User: The target is human papillomavirus protein E6.

Target sequence: MEPHFPTDLDSYCNYFKISFFDLVLKCIFCKFPLSIIDLASFHNKKLSVIWRDNTPFACCSKCLRLTALYERQNYFVCTAKSYSLTSLTGKELSDIHIRCLHCYAFLDYVEKLRHLYNDVDFALIRGGWRGTCRNCVQP

Starting minibinder sequence: NDRSLRELAREFSRLFLERRREFLREFRRSGGRSRRELRRYRRRFRRDFREFMRDFPRDLKDFLDNNL

Folding the sequences together gives this model.
């Protein structure tokens, strides 16, 4: 990241002295402006603003899902059970940062426990562990 | 993996076309009647799509590298 340009939306708003509700950012992929819902989603997922030629870009939810699909198709490494994750990382499950396979949302502790209690594996993709958040679980 | 990337580009192309259709509907609803404005928008849209196709492998790599 460039040291002079903020990459998280809180820092972006503070740097440029604007309200979150006044944000206008385009998606890096489809080039359309993000809706307020997509901006909130991008913020809550702690995703990074991408700067191109002093122009900031985010990522809308539709493009993010397509990106996640590509990532798991091309960068899948292995799966592991919850117990193996704690052994491999040396961290308690609550302390392991895990994103959703489908939408990139960080899993909260309850979502991680769902994997443990239902014997559902986590996937290693690139260098990050992935699971499935409550919004992407299908009945 | 060239096949998987091409498949993904097709899905993004579908998204681009869908958003173009949404824009044209809104343009008509707002009373936008200037053919000059519509031609300008269509040229910009085509340019943006070409830039997307050219830049996607790089933009994808950068996005993924910044968002583990």
């Amino acid at each position: 990241m460039e040291p002079h340009f903020p990459t998280d939306l809180d820092s972006y708003c503070n740097y440029f002295k604007i309200s979150f509700f006044d944000l206008v950012l385009k998606c890096i992929f489809c080039k359309f402006p993000l809706s307020i819902i997509d901006l909130a989603s991008f913020h809550n997922k702690k995703l990074s603003v991408i700067w191109r030629d002093n122009t900031p870009f985010a990522c809308c939810s539709k493009c993010l899902r397509l990106t996640a699909l590509y990532e798991r198709q091309n960068y899948f490494v292995c799966t592991a059970k919850s117990y193996s994750l704690t052994s491999l990382t040396g961290k308690e499950l609550s302390d392991i940062h895990i994103r959703c396979l489908h939408c990139y949302a960080f899993l909260d502790y309850v979502e991680k426990l769902r994997h443990l209690y239902n014997d559902v594996d986590f996937a290693l993709i690139r260098g990050g562990w992935r699971g499935t958040c409550r919004n992407c679980v299908q009945p | 993996n060239d096949r998987s990337l091409r498949e993904l580009a097709r899905e993004f192309s579908r998204l681009f076309l869908e958003r173009r259709r949404e824009f044209l509907r809104e343009f008509r609803r707002s009373g936008g009647r200037s053919r000059r404005e519509l031609r300008r928008y269509r040229r910009r849209f085509r340019r943006d799509f070409r830039e997307f196709m050219r830049d996607f492998p790089r933009d994808l790599k950068d996005f993924l590298d910044n968002n583990l």

Reply: All structures and binding effects discussed here are computed predictions, not measurements.

User: Is complex formation with the target favoured or disfavoured by the binder mutations L5K+E11R+E18D?

Reply: Neither; predicted formation is essentially unaffected. Binder Arg11 keeps the contact with target Leu66 and adds Leu69. However, Lys5 only grazes target Tyr70, where leucine rests against it, and the shorter Asp18 loses the salt bridge to target Lys62. The starting design remains the template, the best design so far.

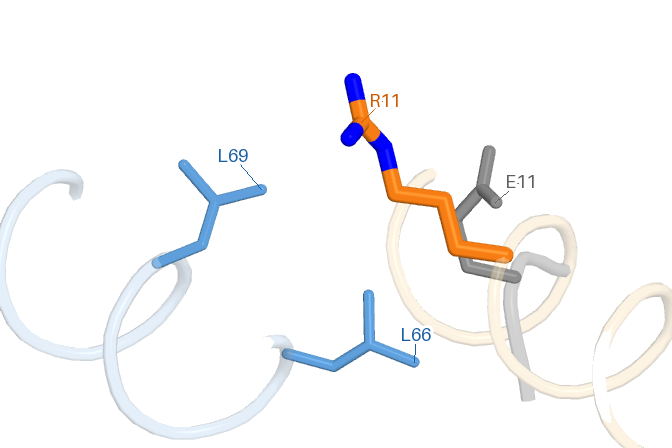
E11R beside target Leu66 and Leu69, with the old side chain grey, the new one orange and target residues blue. Here and below, any dashes link polar atoms that lie close in one sampled model; the text counts only contacts that most of the models share.

User: Evaluate the effect of F56W+L60I on the binder's affinity.

Reply: There is no discernible effect on predicted affinity, so the template stays. Binder Trp56 makes less contact with target Phe29 than phenylalanine does. Ile60 keeps target Phe29 and Tyr70 but loses Thr67, while binder Phe63 picks up target Leu47.

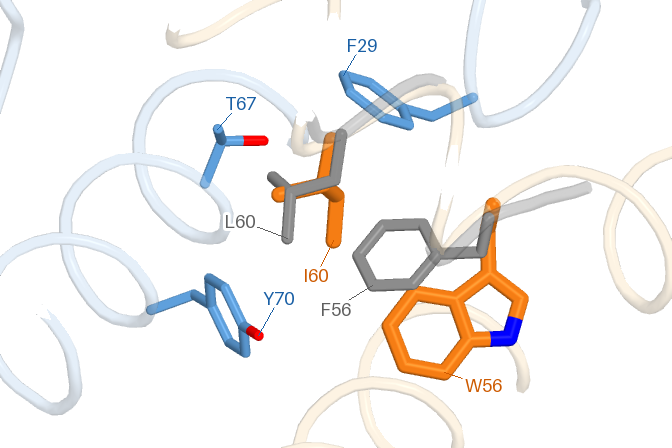
F56W+L60I with target Phe29, Thr67 and Tyr70.

User: Is binding better after N67M, or not?

Reply: Not better; predicted binding is unchanged, and so is the template. In the binder's tail, Met67 keeps target Leu47 and reaches Tyr104, but gives up asparagine's hydrogen bond to the target Ser48 backbone. Its neighbours also lose backbone hydrogen bonds, which may offset the added nonpolar contact.

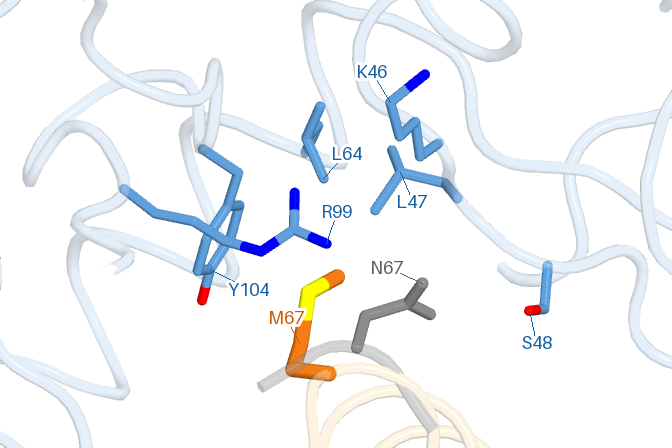
N67M among target Leu47, Ser48 and Tyr104.

User: Is F12H+L15V a neutral change as far as binding goes?

Reply: No, it's predicted to be beneficial, and this variant becomes the template. On the binder's first helix, His12 retains phenylalanine's contacts with target Phe29, Cys63 and Leu66 and adds a hydrogen bond to Thr67. Val15 touches target Cys30 and Cys63 as well as Lys62. Smaller side chains may fit this surface more closely, though neither mutation can be credited alone.

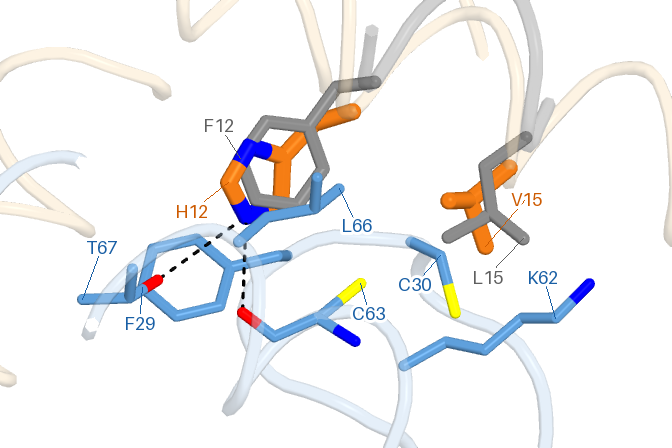
F12H+L15V against target Phe29, Cys30, Lys62, Cys63, Leu66 and Thr67.

User: Is complex formation favoured or disfavoured by R3I+L8I?

Reply: Favoured in the prediction, and both mutations join the template. Arg3, in the binder's opening loop, has no steady partner, whereas Ile3 lies against target Tyr70 and Gln73 and hydrogen bonds through its backbone to Asn74. Ile8 touches target Leu66 and Tyr70, as leucine does. A new hydrophobic anchor for the loop is a plausible cause, but the pair changes together.

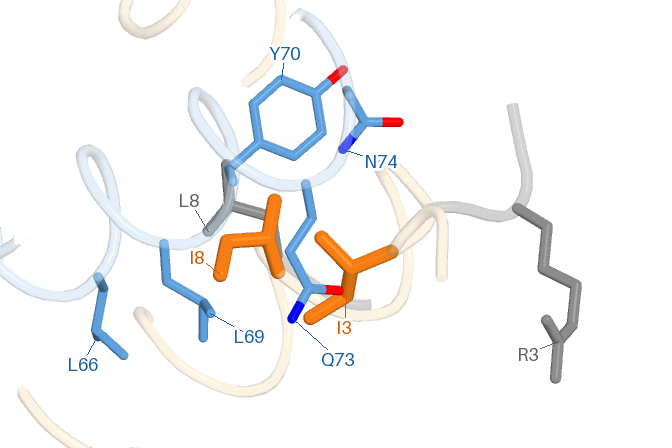
R3I+L8I near target Leu66, Tyr70, Gln73 and Asn74.

User: Evaluate the effect of D2E+I8A on affinity.

Reply: Modelled affinity shows no discernible change. Binder Glu2 settles against target Asn74, which aspartate only brushes, while the small Ala8 keeps target Tyr70 but no longer reaches Leu66. Neither mutation is kept.

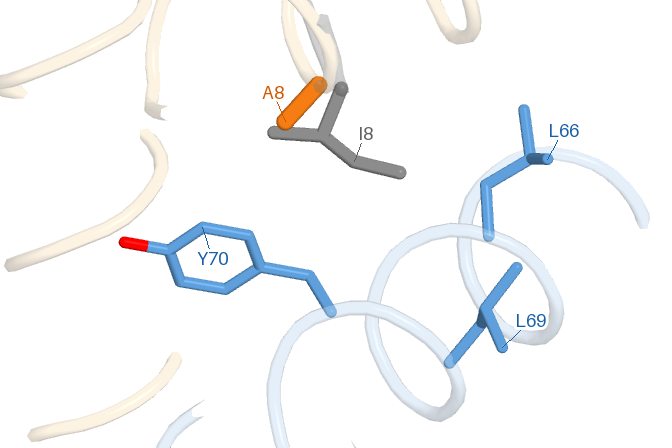
I8A beside target Leu66, Leu69 and Tyr70.

User: Is binding better after F56W alone, or not?

Reply: Not. It's predicted to be far worse, so the template keeps Phe56. Tryptophan touches target Tyr70 as well as Phe29, but binder Ile3, Ile8 and His12 lose interactions with target Asn74, Leu66 and Cys63, respectively. The larger ring on the second helix may displace the first. Its earlier tolerance could reflect the accompanying L60I or the different template.

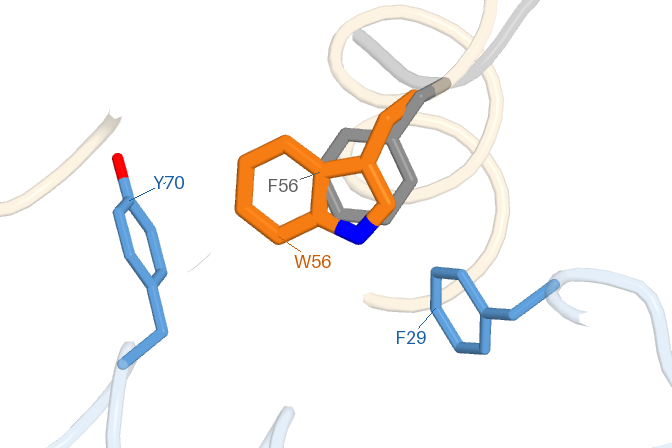
F56W with target Phe29 and Tyr70.

User: Is L5Y+E18D neutral as far as binding goes?

Reply: No, it's computed to be detrimental, and the template stands. Binder Tyr5 makes fuller contact with target Tyr70 than leucine does, while Asp18 again drops the salt bridge to target Lys62. These contacts alone don't reveal which mutation costs more.

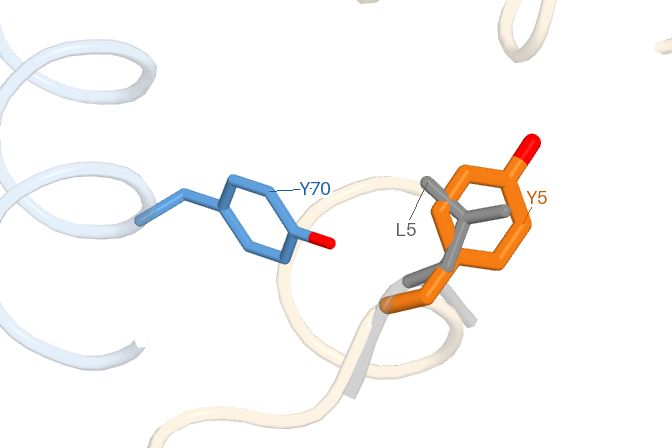
L5Y next to target Tyr70.

User: Is complex formation favoured or disfavoured by L64V+L68Q?

Reply: Neither, according to the prediction, so both leucines stay. Binder Val64 keeps target Glu71 and Arg126 but loses Tyr70 and a backbone hydrogen bond. Gln68 retains the backbone bond to target Arg99 while shedding the packing against Arg126, Gly127 and Gly128. That packing apparently contributes little.

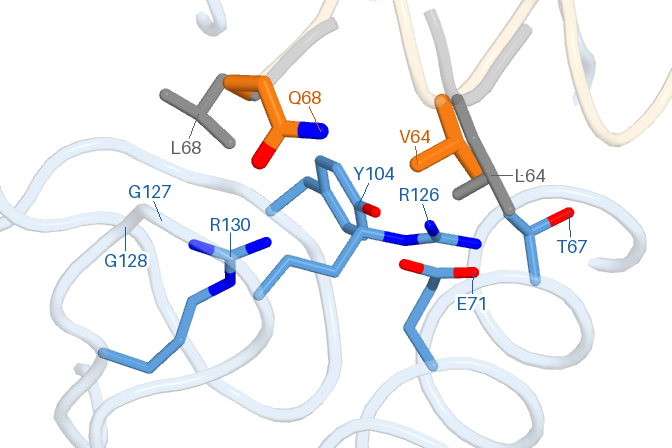
L64V+L68Q near target Glu71, Arg126, Gly127 and Gly128.

User: Evaluate the effect of I8T+L60E on affinity.

Reply: Expected affinity is about the same, and the template is retained. Binder Thr8 loses target Leu66. Glu60 still lies against target Phe29 and Tyr70 and forms a hydrogen bond to Thr67, while binder His12 loses its bonds to target Thr67 and Cys63. The new polar interaction may partly replace the old ones.

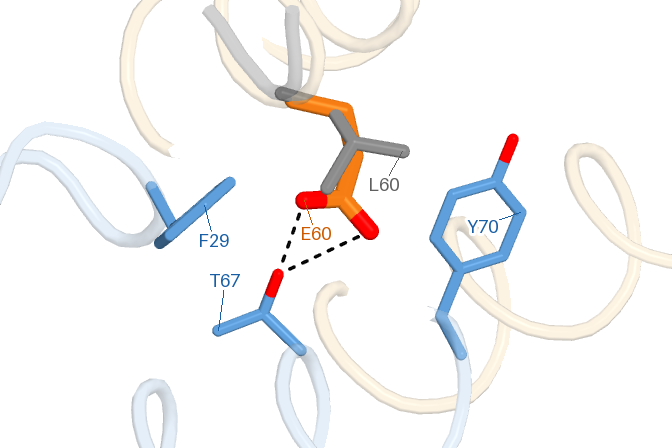
L60E among target Phe29, Thr67 and Tyr70.

User: Is binding better after R19K+N67G, or not?

Reply: Not better; it's modelled as unchanged, and the pair is set aside. Binder Lys19 keeps arginine's contact with target Phe32 and adds Cys30. Gly67 has no side chain to rest on target Leu47, but still bonds to Ser48, now backbone to backbone.

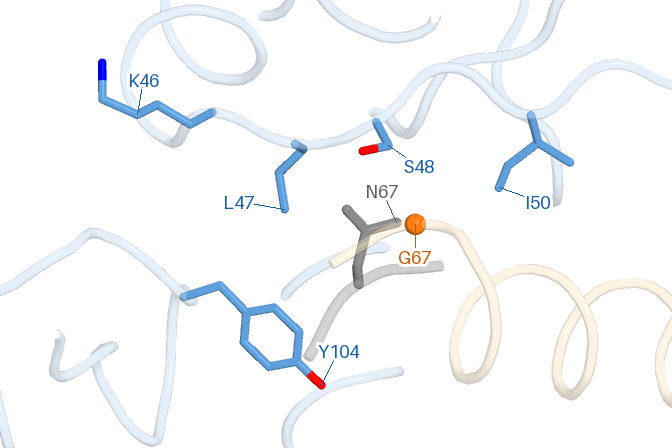
N67G beside target Leu47 and Ser48.

User: Is R20L+D59H a neutral change for binding?

Reply: No, it's predicted to be highly detrimental, and the template stays. Binder position 20 only skims target Phe32 with either side chain. On the second helix, His59 replaces aspartate's salt bridges to target Lys31 and Arg52 with hydrogen bonds and packing. Losing a negative charge beside two positive residues is the likeliest cause, although D59H isn't isolated.

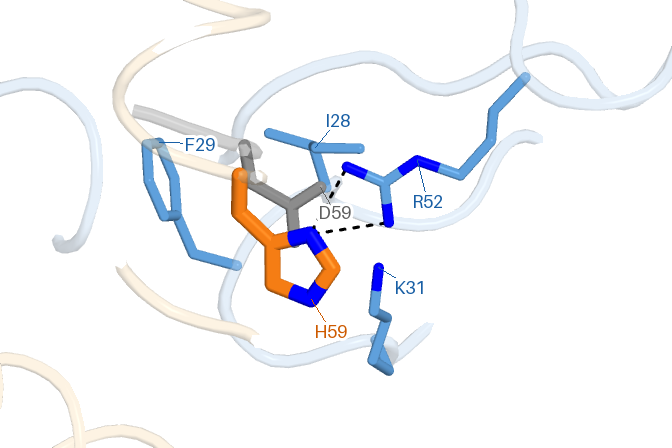
D59H with target Ile28, Phe29, Lys31 and Arg52.

User: Is complex formation favoured or disfavoured by E18D alone?

Reply: Neither; computed formation is unaffected, and Glu18 stays. Shortening this binder side chain breaks the salt bridge to target Lys62, so that bridge seems dispensable. This points to L5Y, alone or in combination, as the trouble in L5Y+E18D.

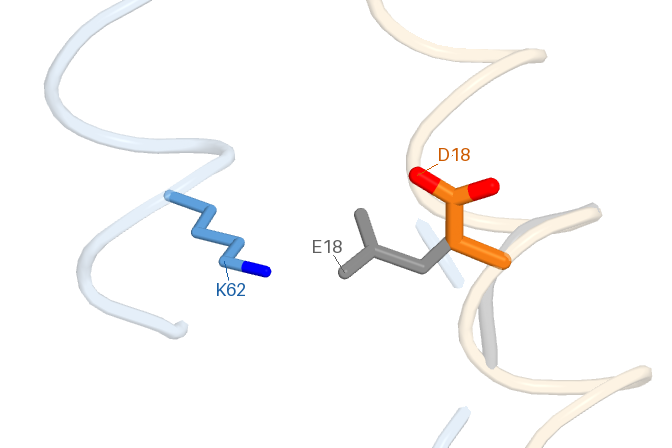
E18D near target Lys62.

User: Evaluate the effect of E18Q on affinity.

Reply: No discernible effect is predicted, and the template is unchanged. Binder Gln18 trades the salt bridge with target Lys62 for a hydrogen bond, again suggesting that charge matters little here.

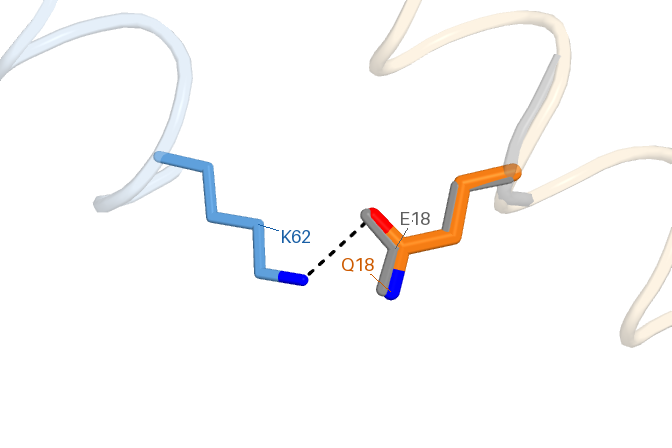
E18Q near target Lys62.

User: Is binding better after F16M, or not?

Reply: Better, yes, in the prediction, and Met16 enters the template. Binder Phe16 leans on target Phe32, whereas methionine meets Cys30. Its flexible, nonpolar chain may follow this target loop better than a rigid ring. The gain belongs to this single mutation, though contacts also shift around binder Phe63 and Leu64.

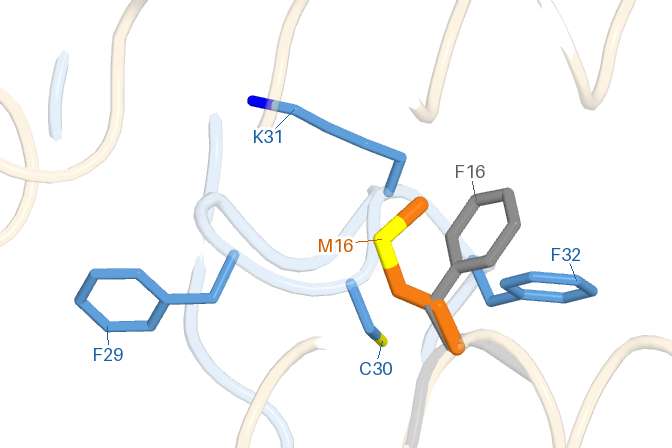
F16M alongside target Phe29, Cys30, Lys31 and Phe32.

User: On this template, is R19K+N67G neutral for binding?

Reply: Yes, it's predicted to be neutral, and it isn't carried forward. Binder Lys19 touches target Cys30 and Phe32 just as arginine does. Gly67 again loses target Leu47 and bonds to Ser48 through its backbone, while neighbouring tail residues lose hydrogen bonds at no apparent cost.

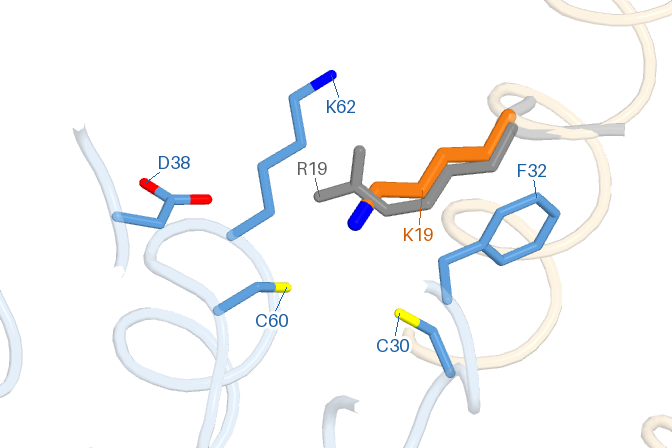
R19K beside target Cys30 and Phe32.

User: Is complex formation favoured or disfavoured by R19K+N67M?

Reply: Neither; modelled formation is about the same, so the template holds. Binder Lys19 preserves arginine's contacts. Met67 gains target Arg99 and Tyr104, but the tail loses hydrogen bonds to target Ser48 and Arg99, much as with N67M alone.

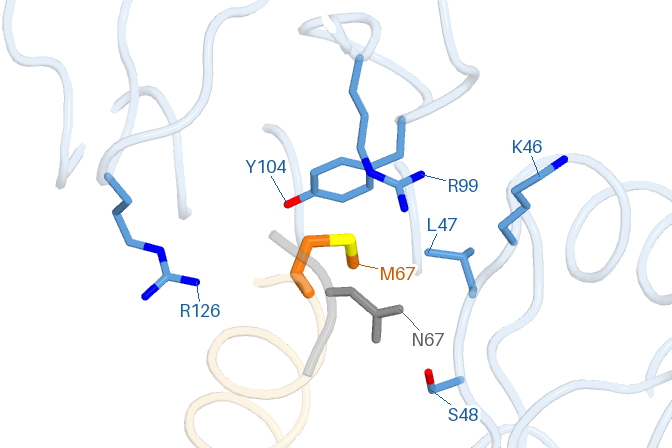
N67M among target Leu47, Ser48, Arg99 and Tyr104.

User: Evaluate the effect of D2P+H12I+R20F on affinity.

Reply: Predicted affinity increases, making this variant the template. Binder Pro2 rests against target Gln73 and binder Phe20 against target Phe32, where the old residues make only glancing contact. Ile12 keeps target Phe29, Cys63 and Leu66 without histidine's hydrogen bonds, so those appear nonessential. Better nonpolar packing may explain the gain, but the mutations' shares can't be separated.

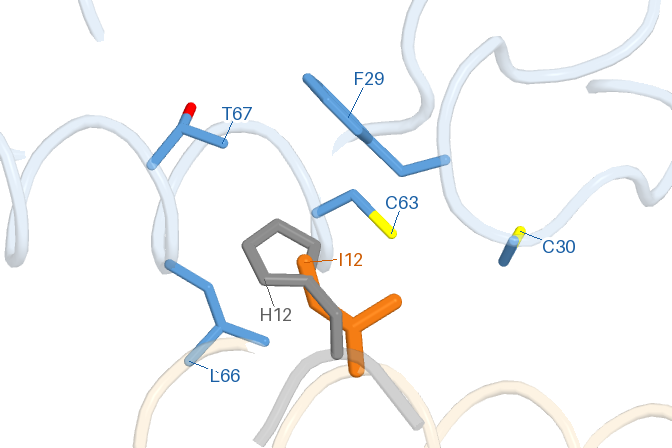
H12I against target Phe29, Cys63, Leu66 and Thr67.

User: Is binding better after F63L, or not?

Reply: Not better; expected binding is unchanged, and Phe63 stays. Binder Leu63 keeps target Phe29, Ile50 and Cys59 and exchanges target Leu64 for Thr67. This hydrophobic patch seems not to require an aromatic ring.

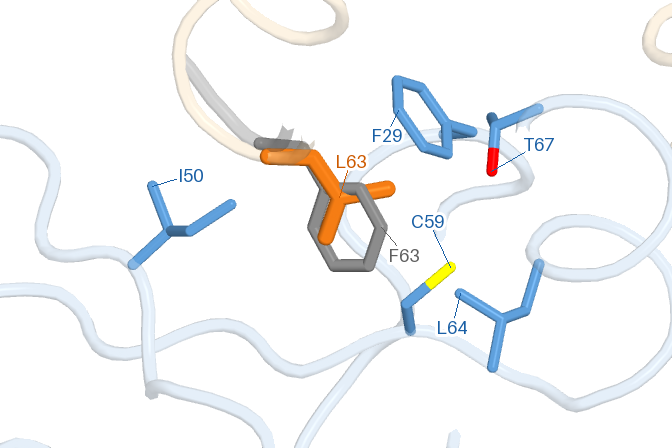
F63L among target Phe29, Ile50, Cys59, Leu64 and Thr67.

User: Which design is best overall?

Reply: The template carrying D2P+R3I+L8I+F12I+L15V+F16M+R20F. It is predicted to bind far better than the start, with a confidently modelled interface.

Its sequence: NPISLREIAREISRVMLERFREFLREFRRSGGRSRRELRRYRRRFRRDFREFMRDFPRDLKDFLDNNL

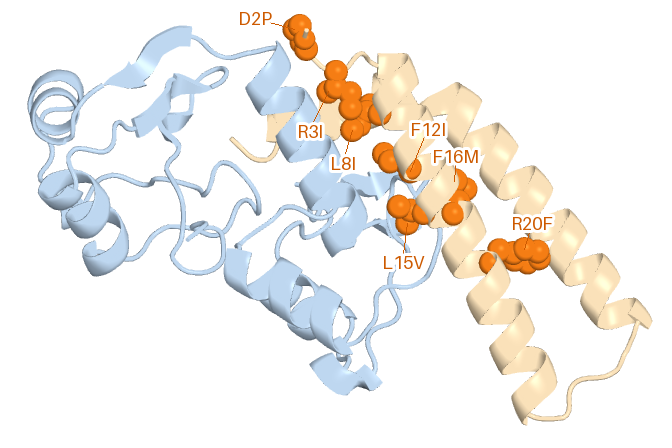
The whole final complex, with the target pale blue, the binder pale orange and side chains that differ from the start as orange spheres.

User: What does this target want from a binder?

Reply: The predictions favour nonpolar cover over target Phe29, Leu66 and Tyr70 and their neighbours. Binder Ile3, Ile8, Ile12, Val15 and Met16 supply it with modestly sized side chains, flanked by Pro2 at target Gln73 and Phe20 at target Phe32. Only Met16's benefit is shown in isolation.

On the binder's second helix, Phe52, Phe56, Leu60 and Phe63 surround target Phe29, with some latitude at 60 and 63. Acidic residues meet the target's basic ones: binder Asp59 pairs with target Lys31 and Arg52, and the unvaried Asp62 and Asp65 with target Arg52 and Arg126, respectively. Binder positions 18, 19, 64, 67 and 68 accept substitutions without gain.

The predictions argue against tryptophan at binder position 56 with Leu60 in place and, less certainly, against tyrosine at 5 or removing the negative charge at 59.